# Substitutions in a nanobody designed against bacterial CbbY

The target was the bacterial protein CbbY, with this sequence: MQNQSTHARLSCLRGLILDLDGVLADTEDIHRQAYNLAFREAGISLEWSYDDYRSRLIQSAGSKLQGVTVPDGIKDRTAFLDHLYDRKRRHYLELIRSPELKPRPGIVRLVDEALECGVALASASTCAREGAMAILHHCLGAERVRRFITIRAGDDAPRRKPAPDIYLLALEDLALPPENCIAIEDSLHGLEAAHAAGLWTLVTPSQYTVGDDFSPADQIAADLDQGNISIVSLDRDLLRTRIRNDTGLK

The starting binder was a nanobody of 124 residues: DVQLVESGGGLVQPGGSLRLSCAYSGSLSSSFYMDWYRQAPGKERELVAGIFVIEGLEADSTNYADSVKGRFTISRDSAKNTVYLQMNSLKPEDTAVYYCNAFRFLSGSGYDYWGQGTQVTVSS

In silico complex, binder last:
Amino acid sequence: MQNQSTHARLSCLRGLILDLDGVLADTEDIHRQAYNLAFREAGISLEWSYDDYRSRLIQSAGSKLQGVTVPDGIKDRTAFLDHLYDRKRRHYLELIRSPELKPRPGIVRLVDEALECGVALASASTCAREGAMAILHHCLGAERVRRFITIRAGDDAPRRKPAPDIYLLALEDLALPPENCIAIEDSLHGLEAAHAAGLWTLVTPSQYTVGDDFSPADQIAADLDQGNISIVSLDRDLLRTRIRNDTGLK
Amino acid sequence: DVQLVESGGGLVQPGGSLRLSCAYSGSLSSSFYMDWYRQAPGKERELVAGIFVIEGLEADSTNYADSVKGRFTISRDSAKNTVYLQMNSLKPEDTAVYYCNAFRFLSGSGYDYWGQGTQVTVSS
């Protein structure tokens, strides 16, 4: 637990588990753009607006393509939708490389602070592994990515958020109890998943979730810079919660 | 299960060129890093150049140490499962054992794989 520096003298914070979409960068609109590119490429007369895509994000797990009307003359609906999803995935991976995509404020700084203080890093996301690696590399670079203990992606867990499965896998890999870890999330499904795994959870609402009610979160900040969020402040807030729990308030 | 074999090292005069090759065998995931490191006698191993690969994309992402930018170029031939380091305008301070490294995440965890190294000597 203790390191040589004053920063390394954390009371209880030992692990930080990051969601990716909406936390690392505002990538959900890139997913929407990728779907629309795939539709246009396939000759489908469909274009999802922000509201169209947002409503599909709120609807539960499963393919967002399930309700899409396929063109007349298509014999195998399932094969067509599988192909359409593969085209969307490739467009997404290409769009992620845009220099216009920036990490959200404070996330790179917080990662650097975690590494300096010896706080273990993990990610736990529902996106496909290639997408997870693409956004991690784009935002953080190879040196930081190599320092993650674990990167858990969508196909790793049997159930998607709001089930806790992906967070439980990350905790297992970290070999840390949940009371020594913090999750950072942007969504209600993610908050529920992290809480079900026993994690103190900071929510930083994103482009697609800013209007949602995050009152159940342990802490809410518009972003990590505006909230003055640091590894030291997270350690303090986690300790405060731990003391409250030890005194039987819950 | 992943093996890396470097080749192409040798003795060269200052200002000369060499091309190092790293052939990789075994199963790498659809996304991985391939890096060249070097270690001079009495020095720590240092990153020279790196490449981030997502299979199926047209271009790889590359990066370089400041000391080699503009002189060295990393590239990949996916058909041959080989990564190259083209080294131009070589200087005596480039003398080192050069190592190929592969890094990938498998089932959440990160794994490093190292080649045995190839000697590059720049001497008049």

Residues are numbered sequentially along each chain, not by an antibody scheme. All structures and effects described here were computed with a structure prediction model, and real binding may differ.

The site comprised a helical surface of the target, including L93, M133, H137 and R146, and a strand running from T150 to R152. The binder's CDR1 and CDR2 loops lay against the helices, while CDR3 reached both the helices and the strand.

## 1. L106->R

The first candidate replaced binder L106, a CDR3 residue with no consistent target contact. The substitution was predicted to be favorable for binding and was carried forward. Arginine made no lasting contact either, so the contacts did not explain the gain.

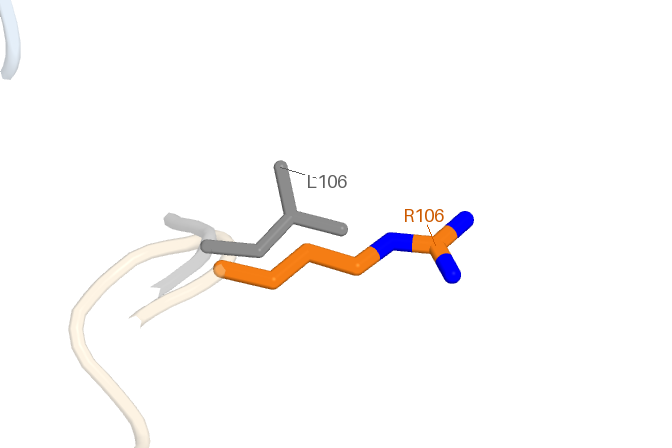
L106->R is shown with the old side chain gray and the new one orange; target residues, otherwise blue, are too distant to appear. Dashes in these pictures mark polar contacts in a single prediction; the description keeps to bonds found in a majority of the models.

## 2. F105->Y

Binder F105, in CDR3, rested against target M133, V145 and I151. Under F105->Y, the modelled interface became far weaker than in the best design so far, and phenylalanine stayed. The candidate could not be placed reliably on the target. A plausible reason is that this nonpolar patch offered the added hydroxyl no hydrogen-bond partner.

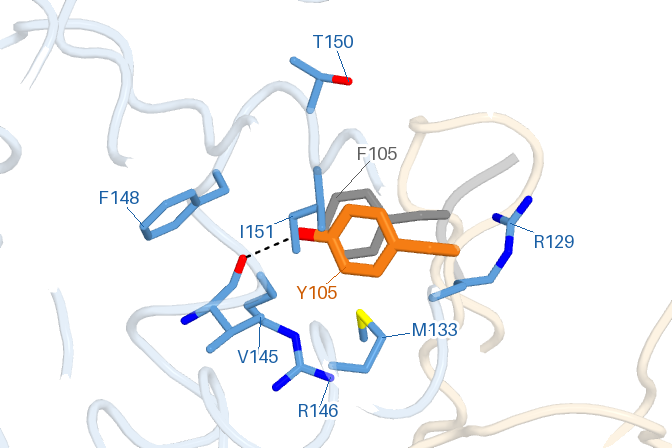
F105->Y is shown with target residues including M133, V145 and I151.

## 3. G108->R

The backbone of binder G108, in CDR3, hydrogen-bonded to target T150 and to the backbone of I151. Once G108->R was in the sequence, predicted affinity was far lower, and the candidate was discarded. No dependable binding arrangement emerged. Pairing so closely with the strand may require glycine's small size or backbone freedom.

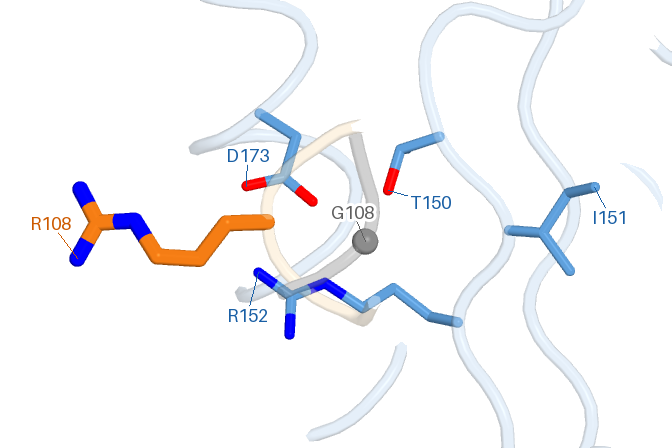
G108->R is shown beside target T150, I151, R152 and D173.

## 4. G56->L

In CDR2, binder G56 formed a backbone hydrogen bond to target R90. G56->L was computed to be favorable for binding and was retained. Leucine preserved that bond and lay against target L93 and E130, while binder S30 and I54 lost contact with E130. The added nonpolar packing probably outweighed those losses in this sequence context.

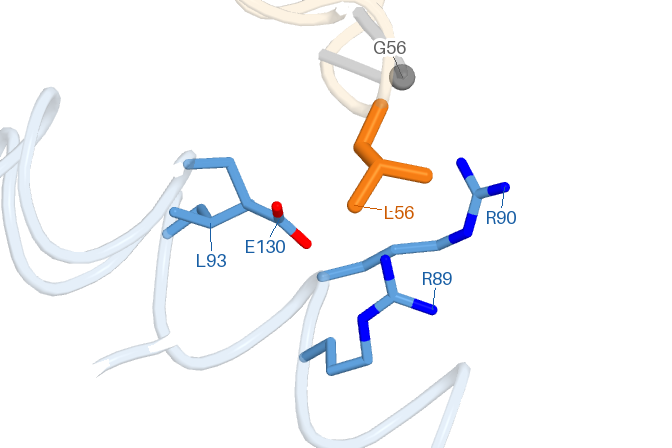
G56->L is shown with target R89, R90, L93 and E130.

## 5. S109->R

Binder S109, in CDR3, only grazed target I149 and T150. Under S109->R, the predicted interface became stronger, and this candidate became the best design so far. Arginine touched the same residues just as lightly, although binder L56 gained packing against target R90. The local contacts offered no clear explanation.

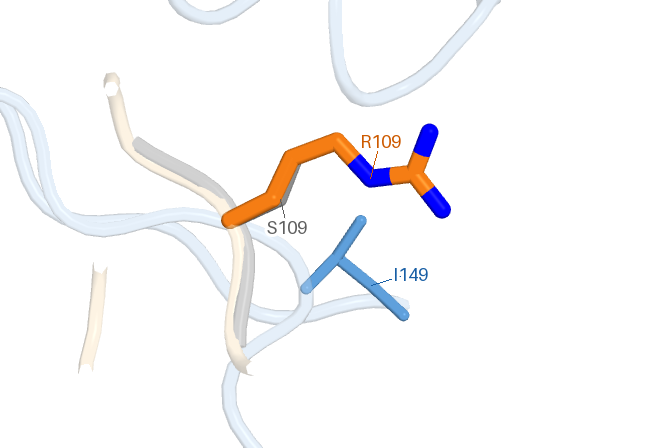
S109->R is shown next to target I149.

## 6. G110->P

The neighboring binder residue, G110, had only marginal contact with target I149. With G110->P in the sequence, expected affinity was essentially unchanged, and the candidate was set aside. Proline brushed target F148 and I149, and binder F105 exchanged target V145 for T150. Binder R109 gained a salt bridge to target D173 but approached the positively charged R152, so attraction and repulsion may have cancelled.

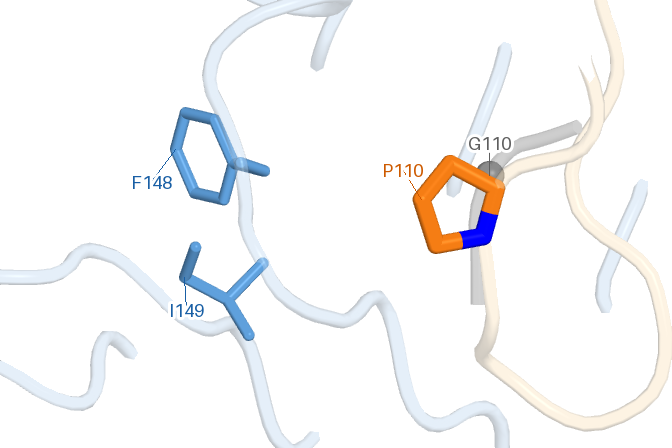
G110->P is shown with target F148 and I149.

## 7. F103->W/R104->F/G110->P

This candidate combined three CDR3 substitutions. Binder F103 had leaned on target R146, R104 had no persistent partner, and G110 had grazed target I149. The combination was predicted to be favorable for binding, and all three were carried forward.

Binder W103 covered target A142 and V145 as well as R146, while binder F105 lost contact with V145. The binder's framework residue Y37 gained a hydrogen bond to R146, whereas F104 and P110 found no new partners. The larger tryptophan ring was a plausible contributor, but neither it nor F104 was tested alone, so credit could not be assigned.

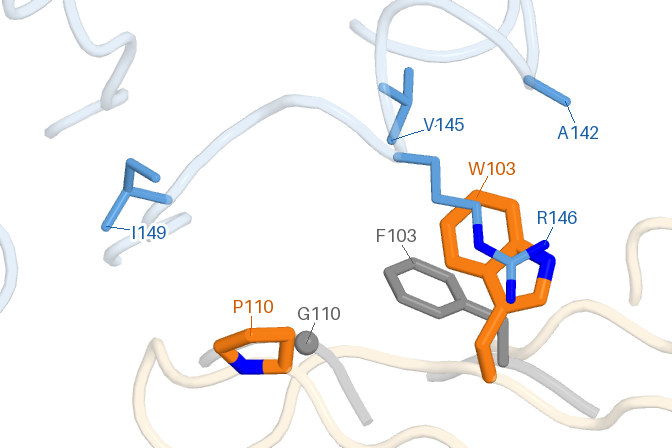
F103->W/G110->P is shown with target A142, V145, R146 and I149.

## 8. I54->M

Binder I54, in CDR2, sat against target A134. Under I54->M, the modelled interface became neither stronger nor weaker, and isoleucine remained. Methionine also reached target L93 and E130, but binder L56 already touched both, perhaps leaving little to gain.

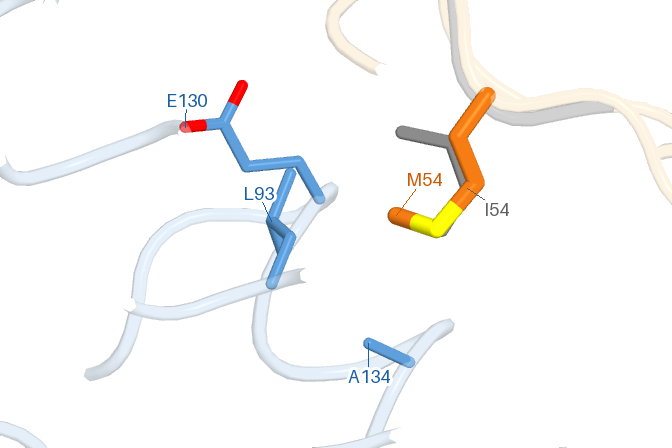
I54->M is shown with target L93, E130 and A134.

## 9. A59->P

Binder A59, in CDR2, hydrogen-bonded to target R97 through its backbone. Once A59->P was introduced, computed affinity was about the same, and the substitution was not kept. The bond persisted, and the backbone of binder E58 also engaged R97. The loop apparently accommodated proline's rigidity without benefiting from it.

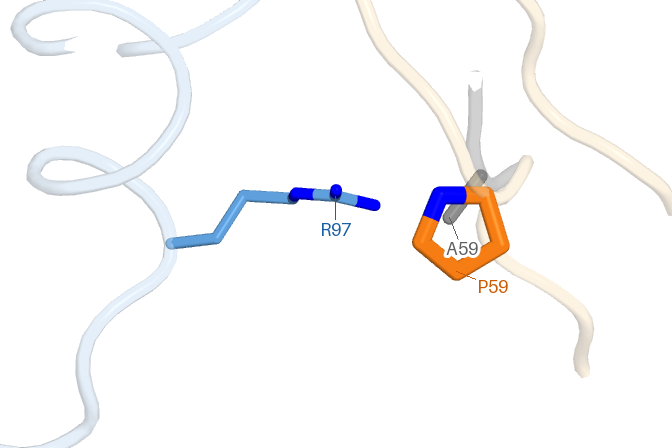
A59->P is shown beside target R97.

## 10. S107->H

In CDR3, binder S107 made a backbone hydrogen bond to target R152. S107->H was predicted to be neutral for binding, so serine stayed. Histidine kept the same bond, suggesting that the main chain mattered more here than the side chain.

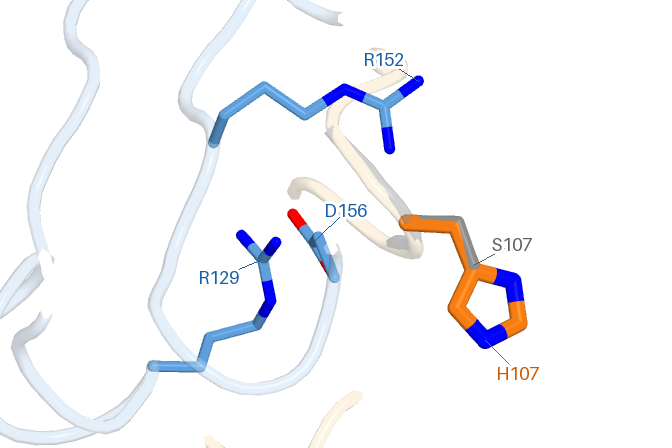
S107->H is shown with target R129, R152 and D156.

## 11. L56->G

Binder L56 now contacted target R89, L93 and E130, with its backbone bonded to R90. Under the reversion L56->G, the predicted interface became neither stronger nor weaker, and the best design so far kept leucine. Glycine preserved the backbone bond, and binder S30 and I54 regained target E130, although binder L57 lost target R97. These arrangements seemed to compensate, so leucine's earlier advantage may have depended on the rest of the sequence.

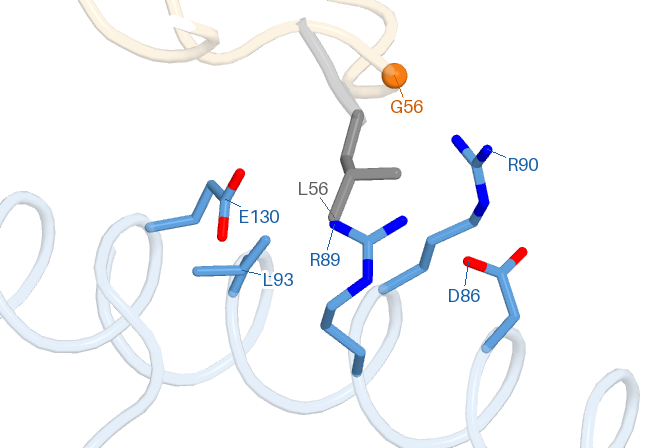
L56->G is shown with target D86, R89, R90, L93 and E130.

## 12. A59->E

This candidate placed glutamate at binder A59, whose backbone bonded to target R97. With A59->E in place, expected affinity was effectively unchanged, and alanine was retained. The backbone bond survived, but no salt bridge formed, which probably explains why the complementary charge brought no benefit.

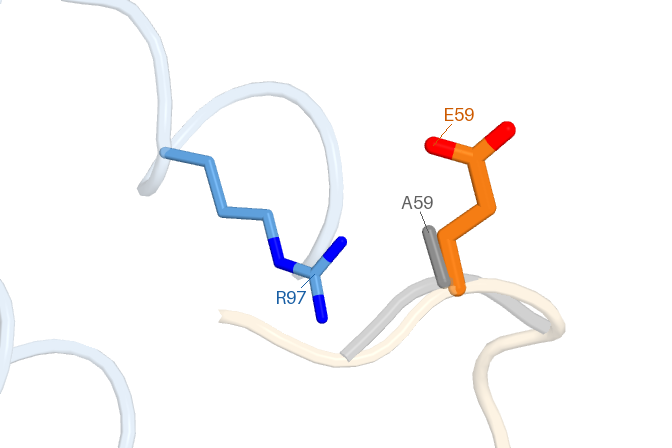
A59->E is shown next to target R97.

## 13. Y33->F/F52->E/F105->N

Here each CDR carried a substitution. Binder Y33 had hydrogen-bonded to target H137 and rested on H137 and A142. Binder F52 had covered target M133 and H137, and binder F105 had met target M133 and I151. Together, the substitutions were computed to be highly unfavorable for binding, and none was kept.

Binder F33 lost the hydrogen bond but spread onto target M133 and V145. Binder E52 left M133 and formed a salt bridge to target R97, while binder N105 left I151 and hydrogen-bonded to target R129. Despite new packing by binder S61 and W103, target R146 lost its bonds to binder D35 and Y37, and M133 lost binder S31. The new polar contacts probably could not replace aromatic packing, although the individual effects were not separated.

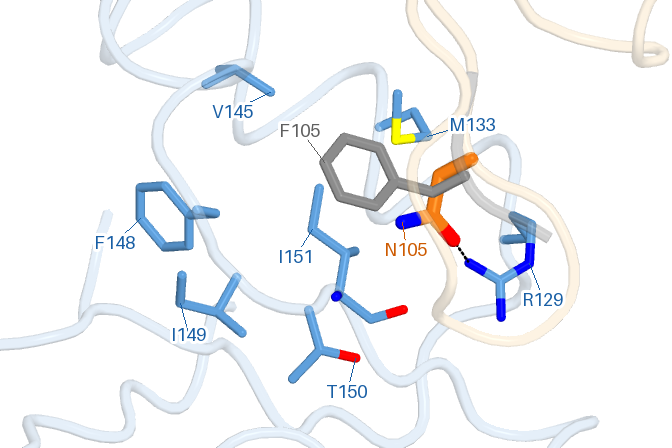
F105->N is shown with target residues including R129, M133, V145 and I151.

## 14. Y33->L

Binder Y33, which lay against target H137 and A142 and hydrogen-bonded to H137, was next replaced alone. Under Y33->L, the modelled interface became far weaker, and tyrosine stayed. Leucine touched target A142 and R146 but no longer H137. Binder F52 gained target A134, yet binder Y37, W103 and F105 lost target R146, A142 and M133, respectively. Tyrosine therefore seemed both to hold H137 and to support the surrounding interface.

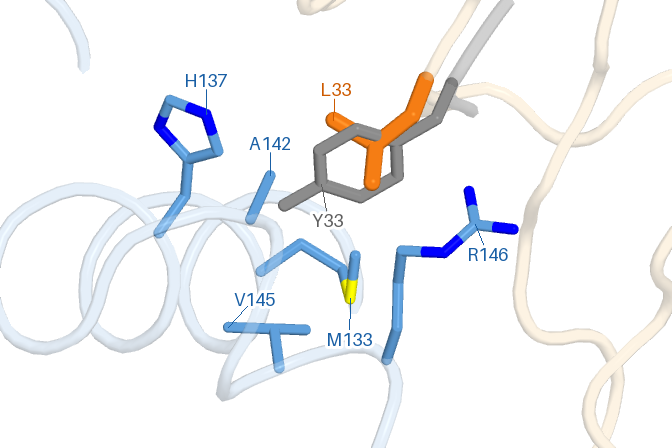
Y33->L is shown with target M133, H137, A142, V145 and R146.

## 15. S29->E

Binder S29, in CDR1, scarcely reached target R129. Once S29->E was in the sequence, predicted affinity was about the same, and the candidate was set aside. Glutamate's contact was equally slight, presumably too peripheral for the opposite charges to pair usefully.

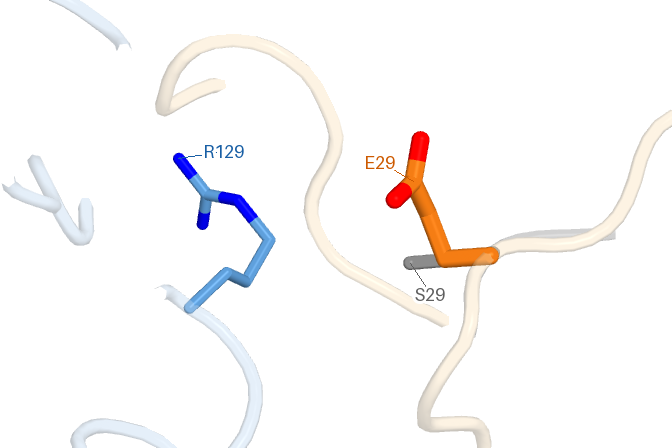
S29->E is shown beside target R129.

## 16. S107->A

This substitution removed the hydroxyl of binder S107, whose backbone bonded to target R152. S107->A was expected to be neutral for binding and was not adopted. Alanine preserved the bond, as histidine had, again suggesting little dependence on the side chain.

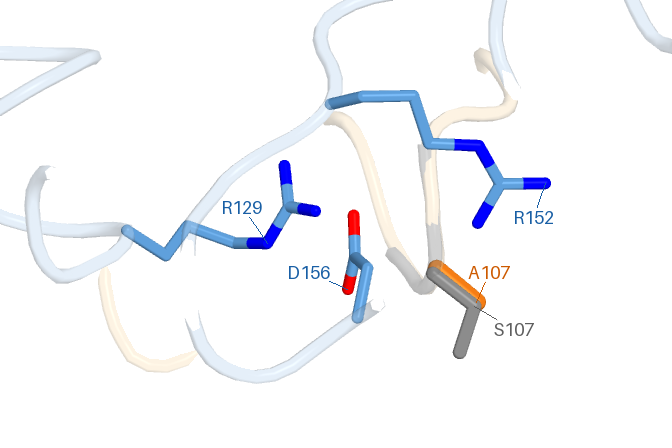
S107->A is shown with target R129, R152 and D156.

## The final design and what the predictions favored

The best design overall was candidate 7, which carried G56->L/F103->W/R104->F/L106->R/S109->R/G110->P. Its interface was modelled with confidence, and it was predicted to bind far better than the starting nanobody.

Its sequence was: DVQLVESGGGLVQPGGSLRLSCAYSGSLSSSFYMDWYRQAPGKERELVAGIFVIELLEADSTNYADSVKGRFTISRDSAKNTVYLQMNSLKPEDTAVYYCNAWFFRSGRPYDYWGQGTQVTVSS

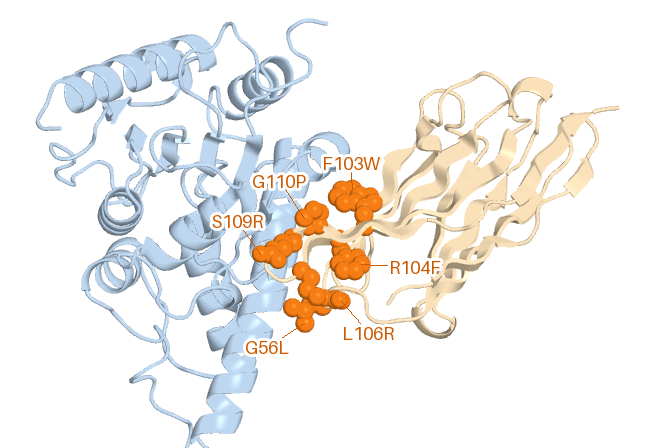
The final complex is shown with the target pale blue, the binder pale orange and the side chains that differ from the start as orange spheres.

The predictions favored an aromatic binder surface over the target's helices: Y33 against H137, F52 against M133 and H137, and F105 against M133 and I151. The best design also placed binder W103 over target A142, V145 and R146, and surrounded R146 with acidic D35 and D112 and polar Y37 and N101, although these were not tested individually.

Along the target strand, the predictions favored glycine at binder position 108 for backbone pairing. Arginine was preferred at 106 and 109 for less evident reasons, with R109 eventually reaching target D173. Binder positions 59 and 107 bonded through their backbones and tolerated each side chain tried, while leucine's advantage at 56 depended on context. Glutamate at 29 or 59 gained nothing from nearby target arginines. The binder changes to avoid, according to the predictions, were a hydroxyl on F105, a bulky arginine in place of G108, leucine in place of Y33, and a combined exchange of aromatic packing for polar contacts.